Scientist: The target is UPF0102 protein BABL1_gene_376, from Candidatus Dependentiae.

Target sequence: MKDKITLGLEGENLVAQYLEDKGFEIIDKNYRTKYGEIDIIARNNDLISFVEVKLRQNPKFYLSDLISLSKQNKIIRTALNYTMVKGLSNYILRFDVALVEVFNDTVNINYIENAFTKLD

Starting nanobody, numbered sequentially: QVQLQESGGGLVQAGGSLRLSCAASGSGVSRRSRTWYRQAPGKQREWVATMYRSGLTTYASSVEGRFTLSRDNAKNTVYLQMNSLKPEDTAVYYCNLYRGAQQYWGQGTQVTVSS

Predicted complex (target, then binder):
């Protein structure tokens, strides 16, 4: 059965499954605080990746459209809250972006490690 | 070759319960995530619930609190317990497994909820 991929939660599920194939364990999804929201939280050994999922149906890339500085700060604050609440202070934190690109019923994931950092 | 087999569908009255099973066979399927989708006639396929390898479960808002995922890793089987069923839950339910860039689908199992 060949079906058109819809946006939203299906894209996040595909990224989560992609991360599992790469050896990550999905430890949370759609984590929300008053400061912001994180789409996927995944762990691999001593690394926790906080992943923002972006759905793209057009291959044009604008660097300024990836994640605004305001959104980056919200994600970072939310991630720090997560690590404090869950007792994960000994982990290396990484902030990633997953681009889910849908073209003519094909789906590709363009995964960008270290898309931003706390000091930037 | 990866194969998925859904079972447990049927006809039930509103308020009733059913348990669906998704058994996986083939190489590379051990403890992989499983996702349930459903499709009613004339409607788009709808995500229902996902069980991740970690054991984390997620649910669509329309079924949260009524449907529960569980698994038996020895049998490579994921179960969807559906309680408090409503006529709008009537659909063919499909199990999906993702391995690498490949998606694998079962044949589907029909669930019909009468009012």

All structures and binding effects here come from computer prediction, not laboratory measurement.

Scientist: The first mutant combines Y98->F and Q102->R in the binder's CDR3. Y98 rests against target L14 and Q17, while Q102 has no steady partner. How does it fare?

Colleague: It is predicted to bind worse, so the starting design remains the current lead. No reliable pose emerges, and either mutation could be responsible.

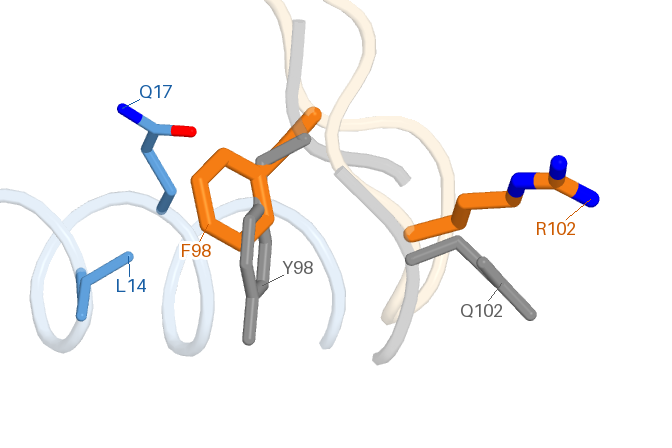
Y98->F and Q102->R near target L14 and Q17, with old side chains gray, new ones orange and target residues blue. Here and below, any dashes link polar atoms that lie close in one sampled model; only those that persist from model to model count as bonds in the text.

Scientist: What about Y98->F with Y52->R and T58->I in CDR2? Y52 hydrogen-bonds to target N13 and lies against A16, E20, I26 and K29, and T58 also touches K29.

Colleague: That mutant underperforms badly in silico, and its placement is uncertain. Arginine may suit a partly hydrophobic patch beside a lysine poorly, but its effect isn't isolated.

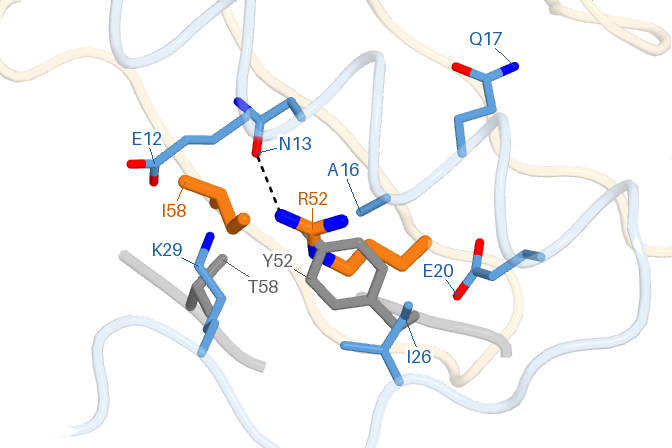
Y52->R and T58->I near target N13, A16, E20, I26 and K29.

Scientist: T35 in CDR1 hydrogen-bonds to target Q17. What does T35->E do?

Colleague: It is predicted to diminish binding sharply, leaving no dependable pose. Glutamate may be too long here, or its charge unwelcome opposite an already acidic helix.

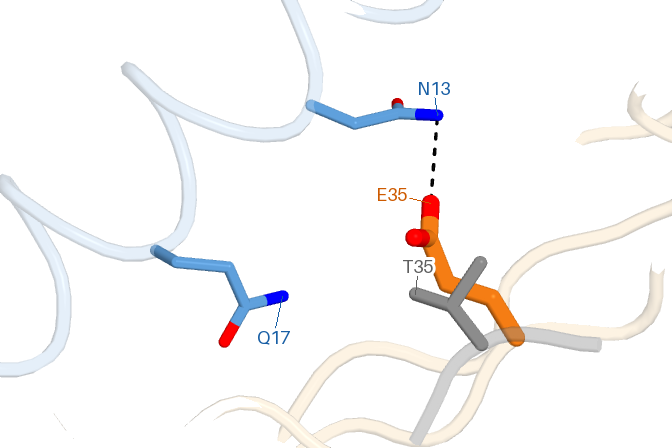
T35->E near target N13 and Q17.

Scientist: Suppose Y98->F comes with R34->L in CDR1 and A101->L in CDR3. Neither R34 nor A101 steadily touches the target.

Colleague: This is superior by the score and becomes the current lead. F98 meets target N13, L14 and Q17, L101 reaches L14 and I109, and L34 makes no steady contact. The binder loses G100's backbone bond to target D21. Added hydrophobic packing plausibly outweighs that, though the mutations share the credit.

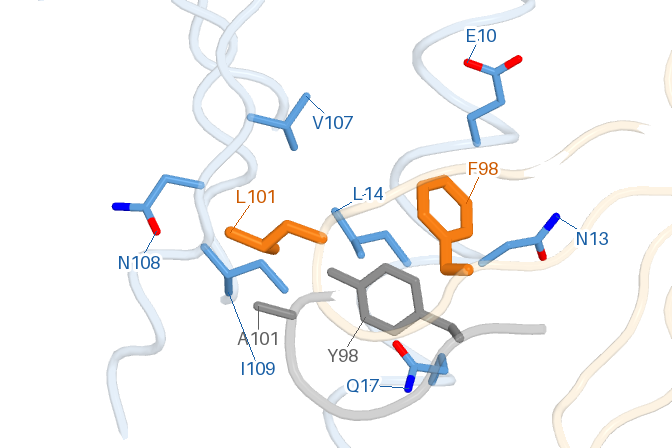
Y98->F and A101->L near target N13, L14, Q17 and I109.

Scientist: From there, take F98->M and L101->I, plus L56->K in CDR2, where the leucine lies along target I26, I27 and D28.

Colleague: Predicted binding is far worse, with no trustworthy pose. Lysine puts a charge against isoleucines, and the other mutations reshape hydrophobic contacts, so any of them might hurt.

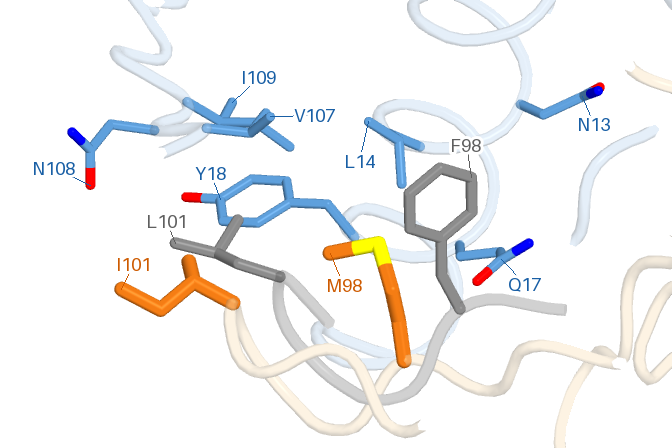
F98->M and L101->I near target L14, Q17, Y18 and I109.

Scientist: And Q102->R alone, at a position still without a steady partner?

Colleague: It is inferior by the score. R102 finds no partner either, and binder R53 gains a hydrogen bond to target E20's backbone. The contacts don't explain the decline.

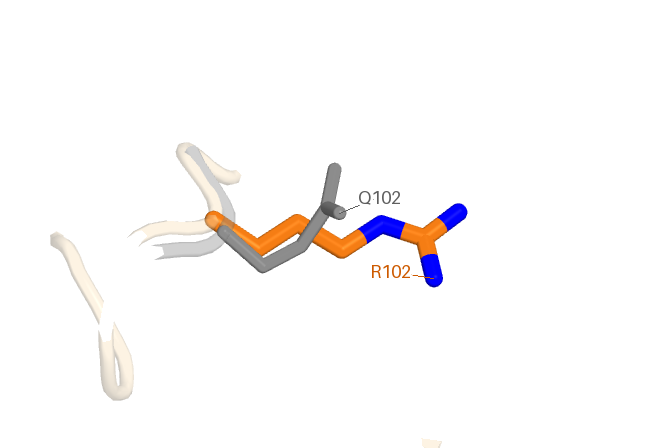
Q102->R, with no target residue close enough to draw.

Scientist: G100 in CDR3 only grazes target L14 and Q17. What happens with G100->S?

Colleague: It is predicted to boost binding greatly and joins the current lead. The pose shifts, and S100's backbone hydrogen-bonds to target D21. Binder S33 and T35 engage target Q17, while L101 leaves L14. Serine is less flexible than glycine, so it may hold the loop in a shape that presents its backbone to D21.

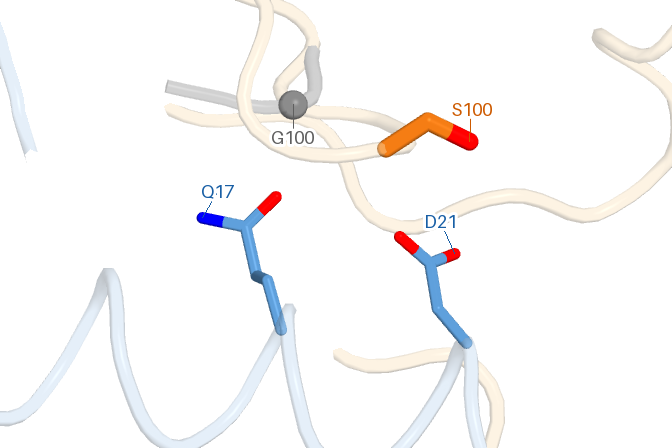
G100->S near target Q17 and D21.

Scientist: Consider T50->G and R53->E in CDR2, with F98->W. T50 brushes target N13, R53 touches E20 and bonds to it through its own backbone, and F98 sits against L14, Q17, V107 and I109.

Colleague: The mutant is far inferior by the score, and the model can't place it reliably. Glutamate could repel target E20, glycine could loosen the strand, and tryptophan could crowd its site.

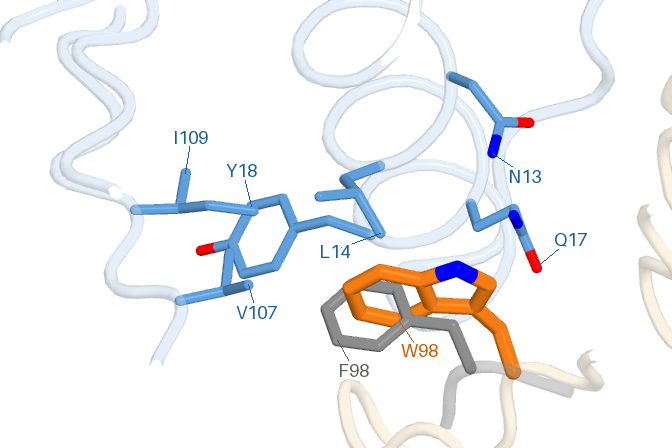
F98->W, laid onto the earlier design's pose, near target L14, Q17, V107 and I109.

Scientist: What if F98->W is the only mutation, facing those same neighbors?

Colleague: It is still predicted to bind much worse, again without a settled pose. Tryptophan is damaging on its own, probably because its double ring is too large for the space.

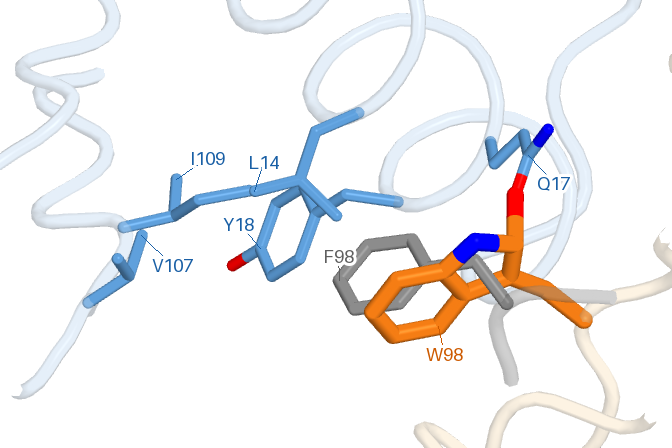
F98->W near target L14, Q17, Y18, V107 and I109.

Scientist: How about S100->N and Q103->Y in CDR3? S100 has that backbone bond to target D21, and Q103 touches L14 and V107.

Colleague: Together they outperform the current lead in silico and are carried forward. N100 keeps the bond, and Y103 covers target L14, V107 and now D105, although binder T35 loses its bond to Q17. The ring may offer broader packing, but the mutations aren't separated.

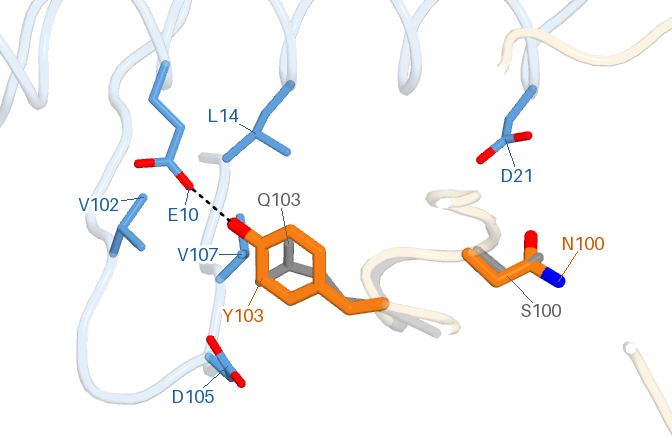
Q103->Y and S100->N near target L14, D21, D105 and V107.

Scientist: T35 now scarcely meets target Q17, and R99 in CDR3 scarcely meets D21. What do T35->H and R99->K give?

Colleague: A steep drop in predicted binding, and no credible pose. Lysine preserves the charge, so I suspect histidine's bulk more. A lightly touching residue may still have little room to grow.

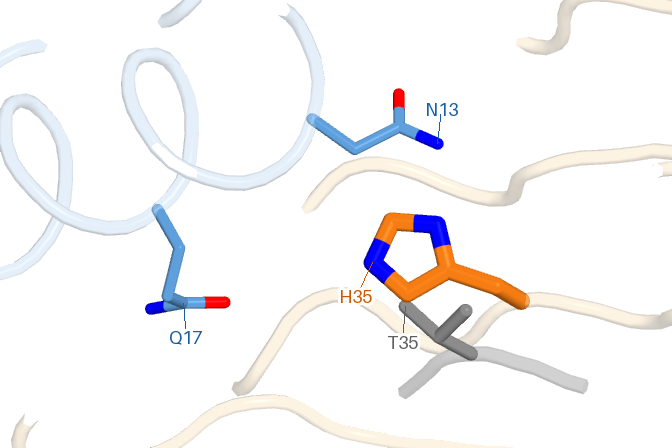
T35->H near target N13 and Q17.

Scientist: Take F98->L, R99->W and L101->F. F98 contacts target L14, Q17 and V107, R99 skims D21, and L101 touches I109.

Colleague: In silico this underperforms by a wide margin, with its position unresolved. Hydrophobicity alone seems insufficient: losing the ring at 98 while adding rings next door may spoil the loop's fit.

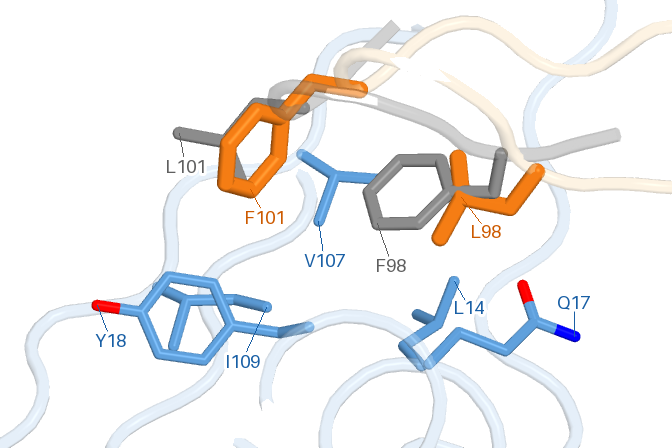
F98->L and L101->F near target L14, Q17, V107 and I109.

Scientist: What about Y103->K, replacing the ring against target L14, D105 and V107?

Colleague: Predicted binding is about unchanged, and the current lead keeps tyrosine. K103 still touches target L14 and forms a salt bridge with E10, while binder W105 hydrogen-bonds to target D105. These polar contacts may offset the lost packing.

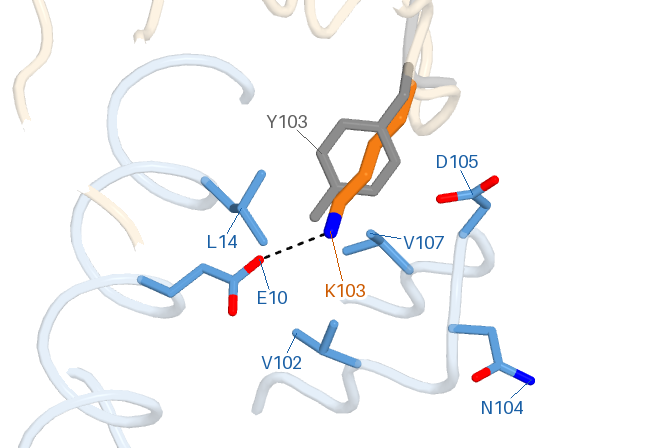
Y103->K near target E10, L14, D105 and V107.

Scientist: F98->Y restores the original hydroxyl to the ring beside target L14, Q17 and V107. Does that matter?

Colleague: It is predicted to diminish binding severely. Y98 contacts target Q17 and D21 instead of L14 and V107, and binder L101 loses I109. The hydroxyl probably can't be accommodated in the hydrophobic site, which displaces the ring.

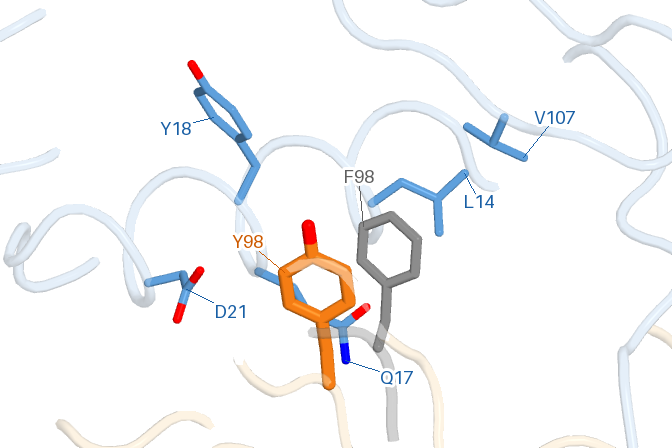
F98->Y near target L14, Q17, D21 and V107.

Scientist: And F98->W with L101->V and, in CDR1, S33->T? S33 touches target Q17 and hydrogen-bonds to E20, while F98 and L101 hold their hydrophobic contacts.

Colleague: By the score, it is markedly inferior. T33 keeps serine's contacts, but W98 leaves target L14 and V107 and hydrogen-bonds to D21, while V101 loses I109. Binder N100's bond to D21 disappears too. As with tyrosine, a larger ring seems unable to occupy phenylalanine's site.

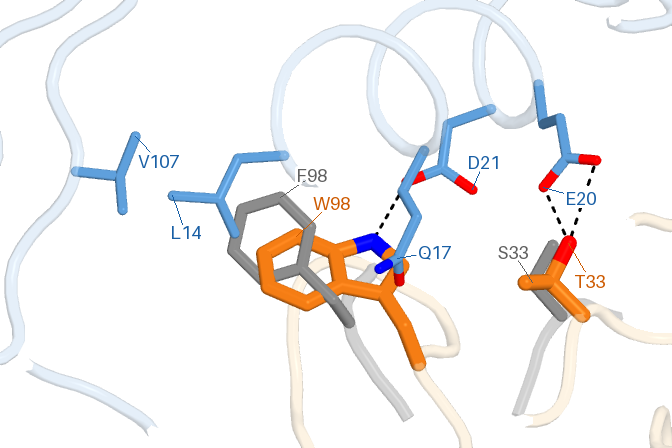
F98->W and S33->T near target L14, Q17, E20, D21 and V107.

Scientist: What of T35->N, Y52->L and T58->S? T35 hardly reaches target Q17, Y52 bonds to N13 and contacts A16, E20, I26 and K29, and T58 touches K29.

Colleague: This mutant is predicted to bind better and becomes the current lead. N35 hydrogen-bonds to target Q17, L52 stays against A16, I26 and K29, and S58 takes over the bond to N13. Binder framework residue S61 gains bonds to target D3 and T6. Leucine and serine may divide tyrosine's roles between them, and a small neutral amide may suit Q17, though no mutation is isolated.

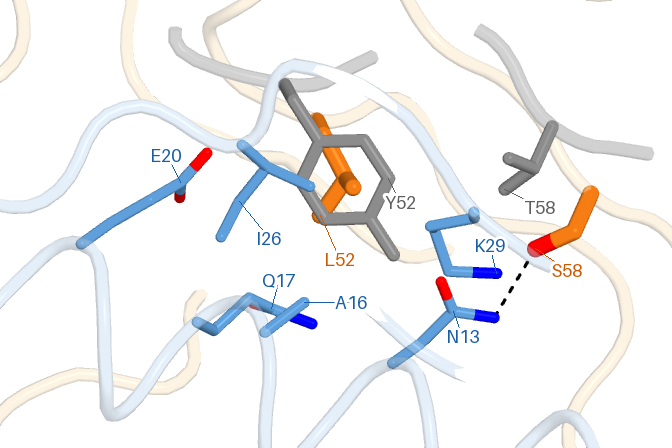
Y52->L and T58->S near target N13, A16, I26 and K29.

Scientist: Consider N100->F and Y103->G. N100's backbone bonds to target D21, and Y103 spans L14, D105 and V107.

Colleague: The pair underperforms heavily in silico. F100 retains the bond and leans on target D21, but G103 has no steady contact, and binder F98 loses target V107. Removing the side chain at 103 is the likelier cause, since glutamine, tyrosine and lysine all reach L14.

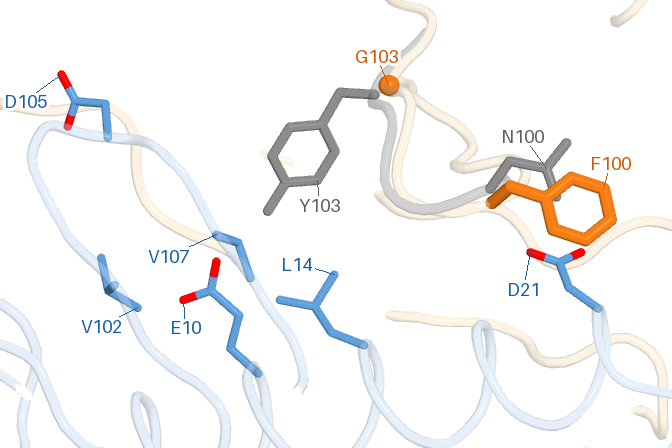
Y103->G and N100->F near target L14, D21, D105 and V107.

Scientist: How do R32->P in CDR1, T50->N and L56->Y fare? R32 forms a salt bridge with target D21, T50 touches N13, and L56 contacts I26 and D28.

Colleague: They are predicted to diminish binding. P32 loses the salt bridge, N50 still meets target N13, and Y56 bonds to I27's backbone and touches I27, D28 and K29. Binder S33 and S54 lose their bonds to target E20 and I26. Those losses probably outweigh tyrosine's gains.

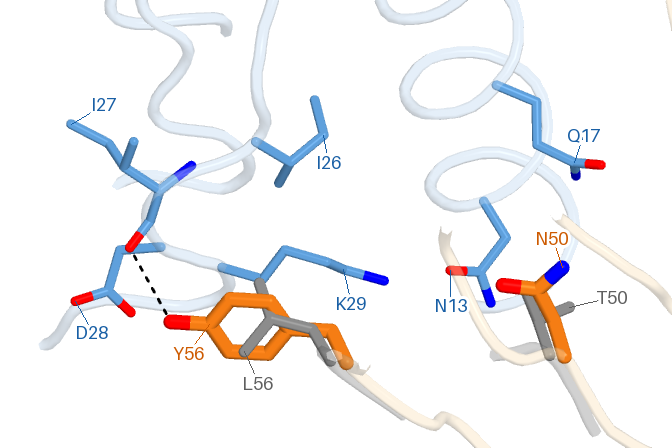
L56->Y and T50->N near target N13, I26, I27, D28 and K29.

Scientist: What about S33->P, N35->H and F98->M? All three original residues contact target Q17, with S33 also bonding to E20 and F98 touching L14 and V107.

Colleague: The mutant is predicted to bind far worse and has no convincing pose. Proline can't donate serine's hydrogen bond, histidine may crowd position 35, and methionine lacks the flat ring. Any could contribute.

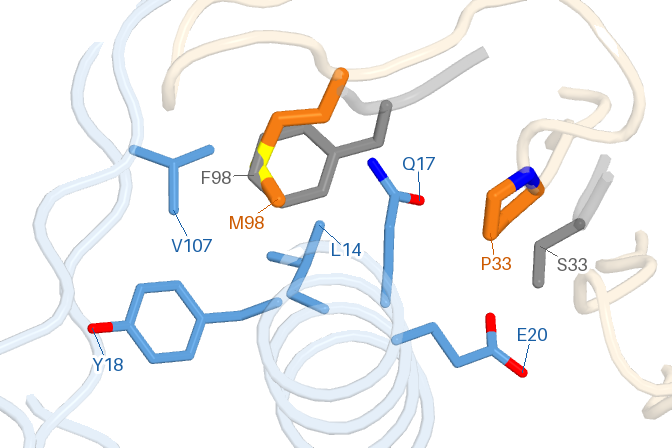
F98->M and S33->P near target L14, Q17, E20 and V107.

Scientist: Which design is best overall?

Colleague: The current lead, carrying R34->L, T35->N, Y52->L, T58->S, Y98->F, G100->N, A101->L and Q103->Y. It is predicted to bind far better than the start, with a confidently modelled interface.

Its sequence is: QVQLQESGGGLVQAGGSLRLSCAASGSGVSRRSLNWYRQAPGKQREWVATMLRSGLTSYASSVEGRFTLSRDNAKNTVYLQMNSLKPEDTAVYYCNLFRNLQYYWGQGTQVTVSS

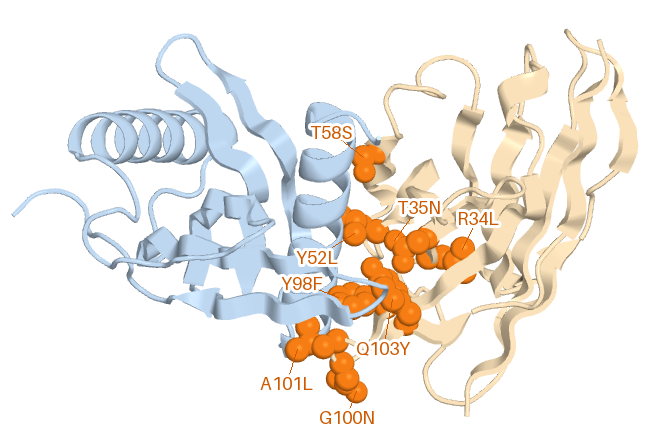
The whole final complex, with the target pale blue, the binder pale orange and side chains that differ from the start as orange spheres.

Scientist: So what does this target want from a binder?

Colleague: The predictions favor a closely fitted hydrophobic CDR3. Phenylalanine at 98, against target L14, Q17 and V107, is the clearest preference. Leucine at 101 covers target Y18 and I109, while 103 accepts tyrosine for packing or lysine for pairing with target E10. Position 100 does better with serine than glycine, and asparagine also preserves its backbone bond to target D21.

Along the target's helix, the favored contacts are polar: binder R32 with D21, S33 and the R53 backbone with E20, N35 with Q17, and S58 with N13. Binder leucines at 52 and 56 cover target I26, and framework residues Y37, R45, W47 and S61 extend the interface.

The predictions argue most directly against tyrosine or tryptophan at 98, glutamate at 35 and arginine at 102. Histidine at 35, glycine at 103 and proline at 32 or 33 also look unfavorable, though they appear only alongside other mutations.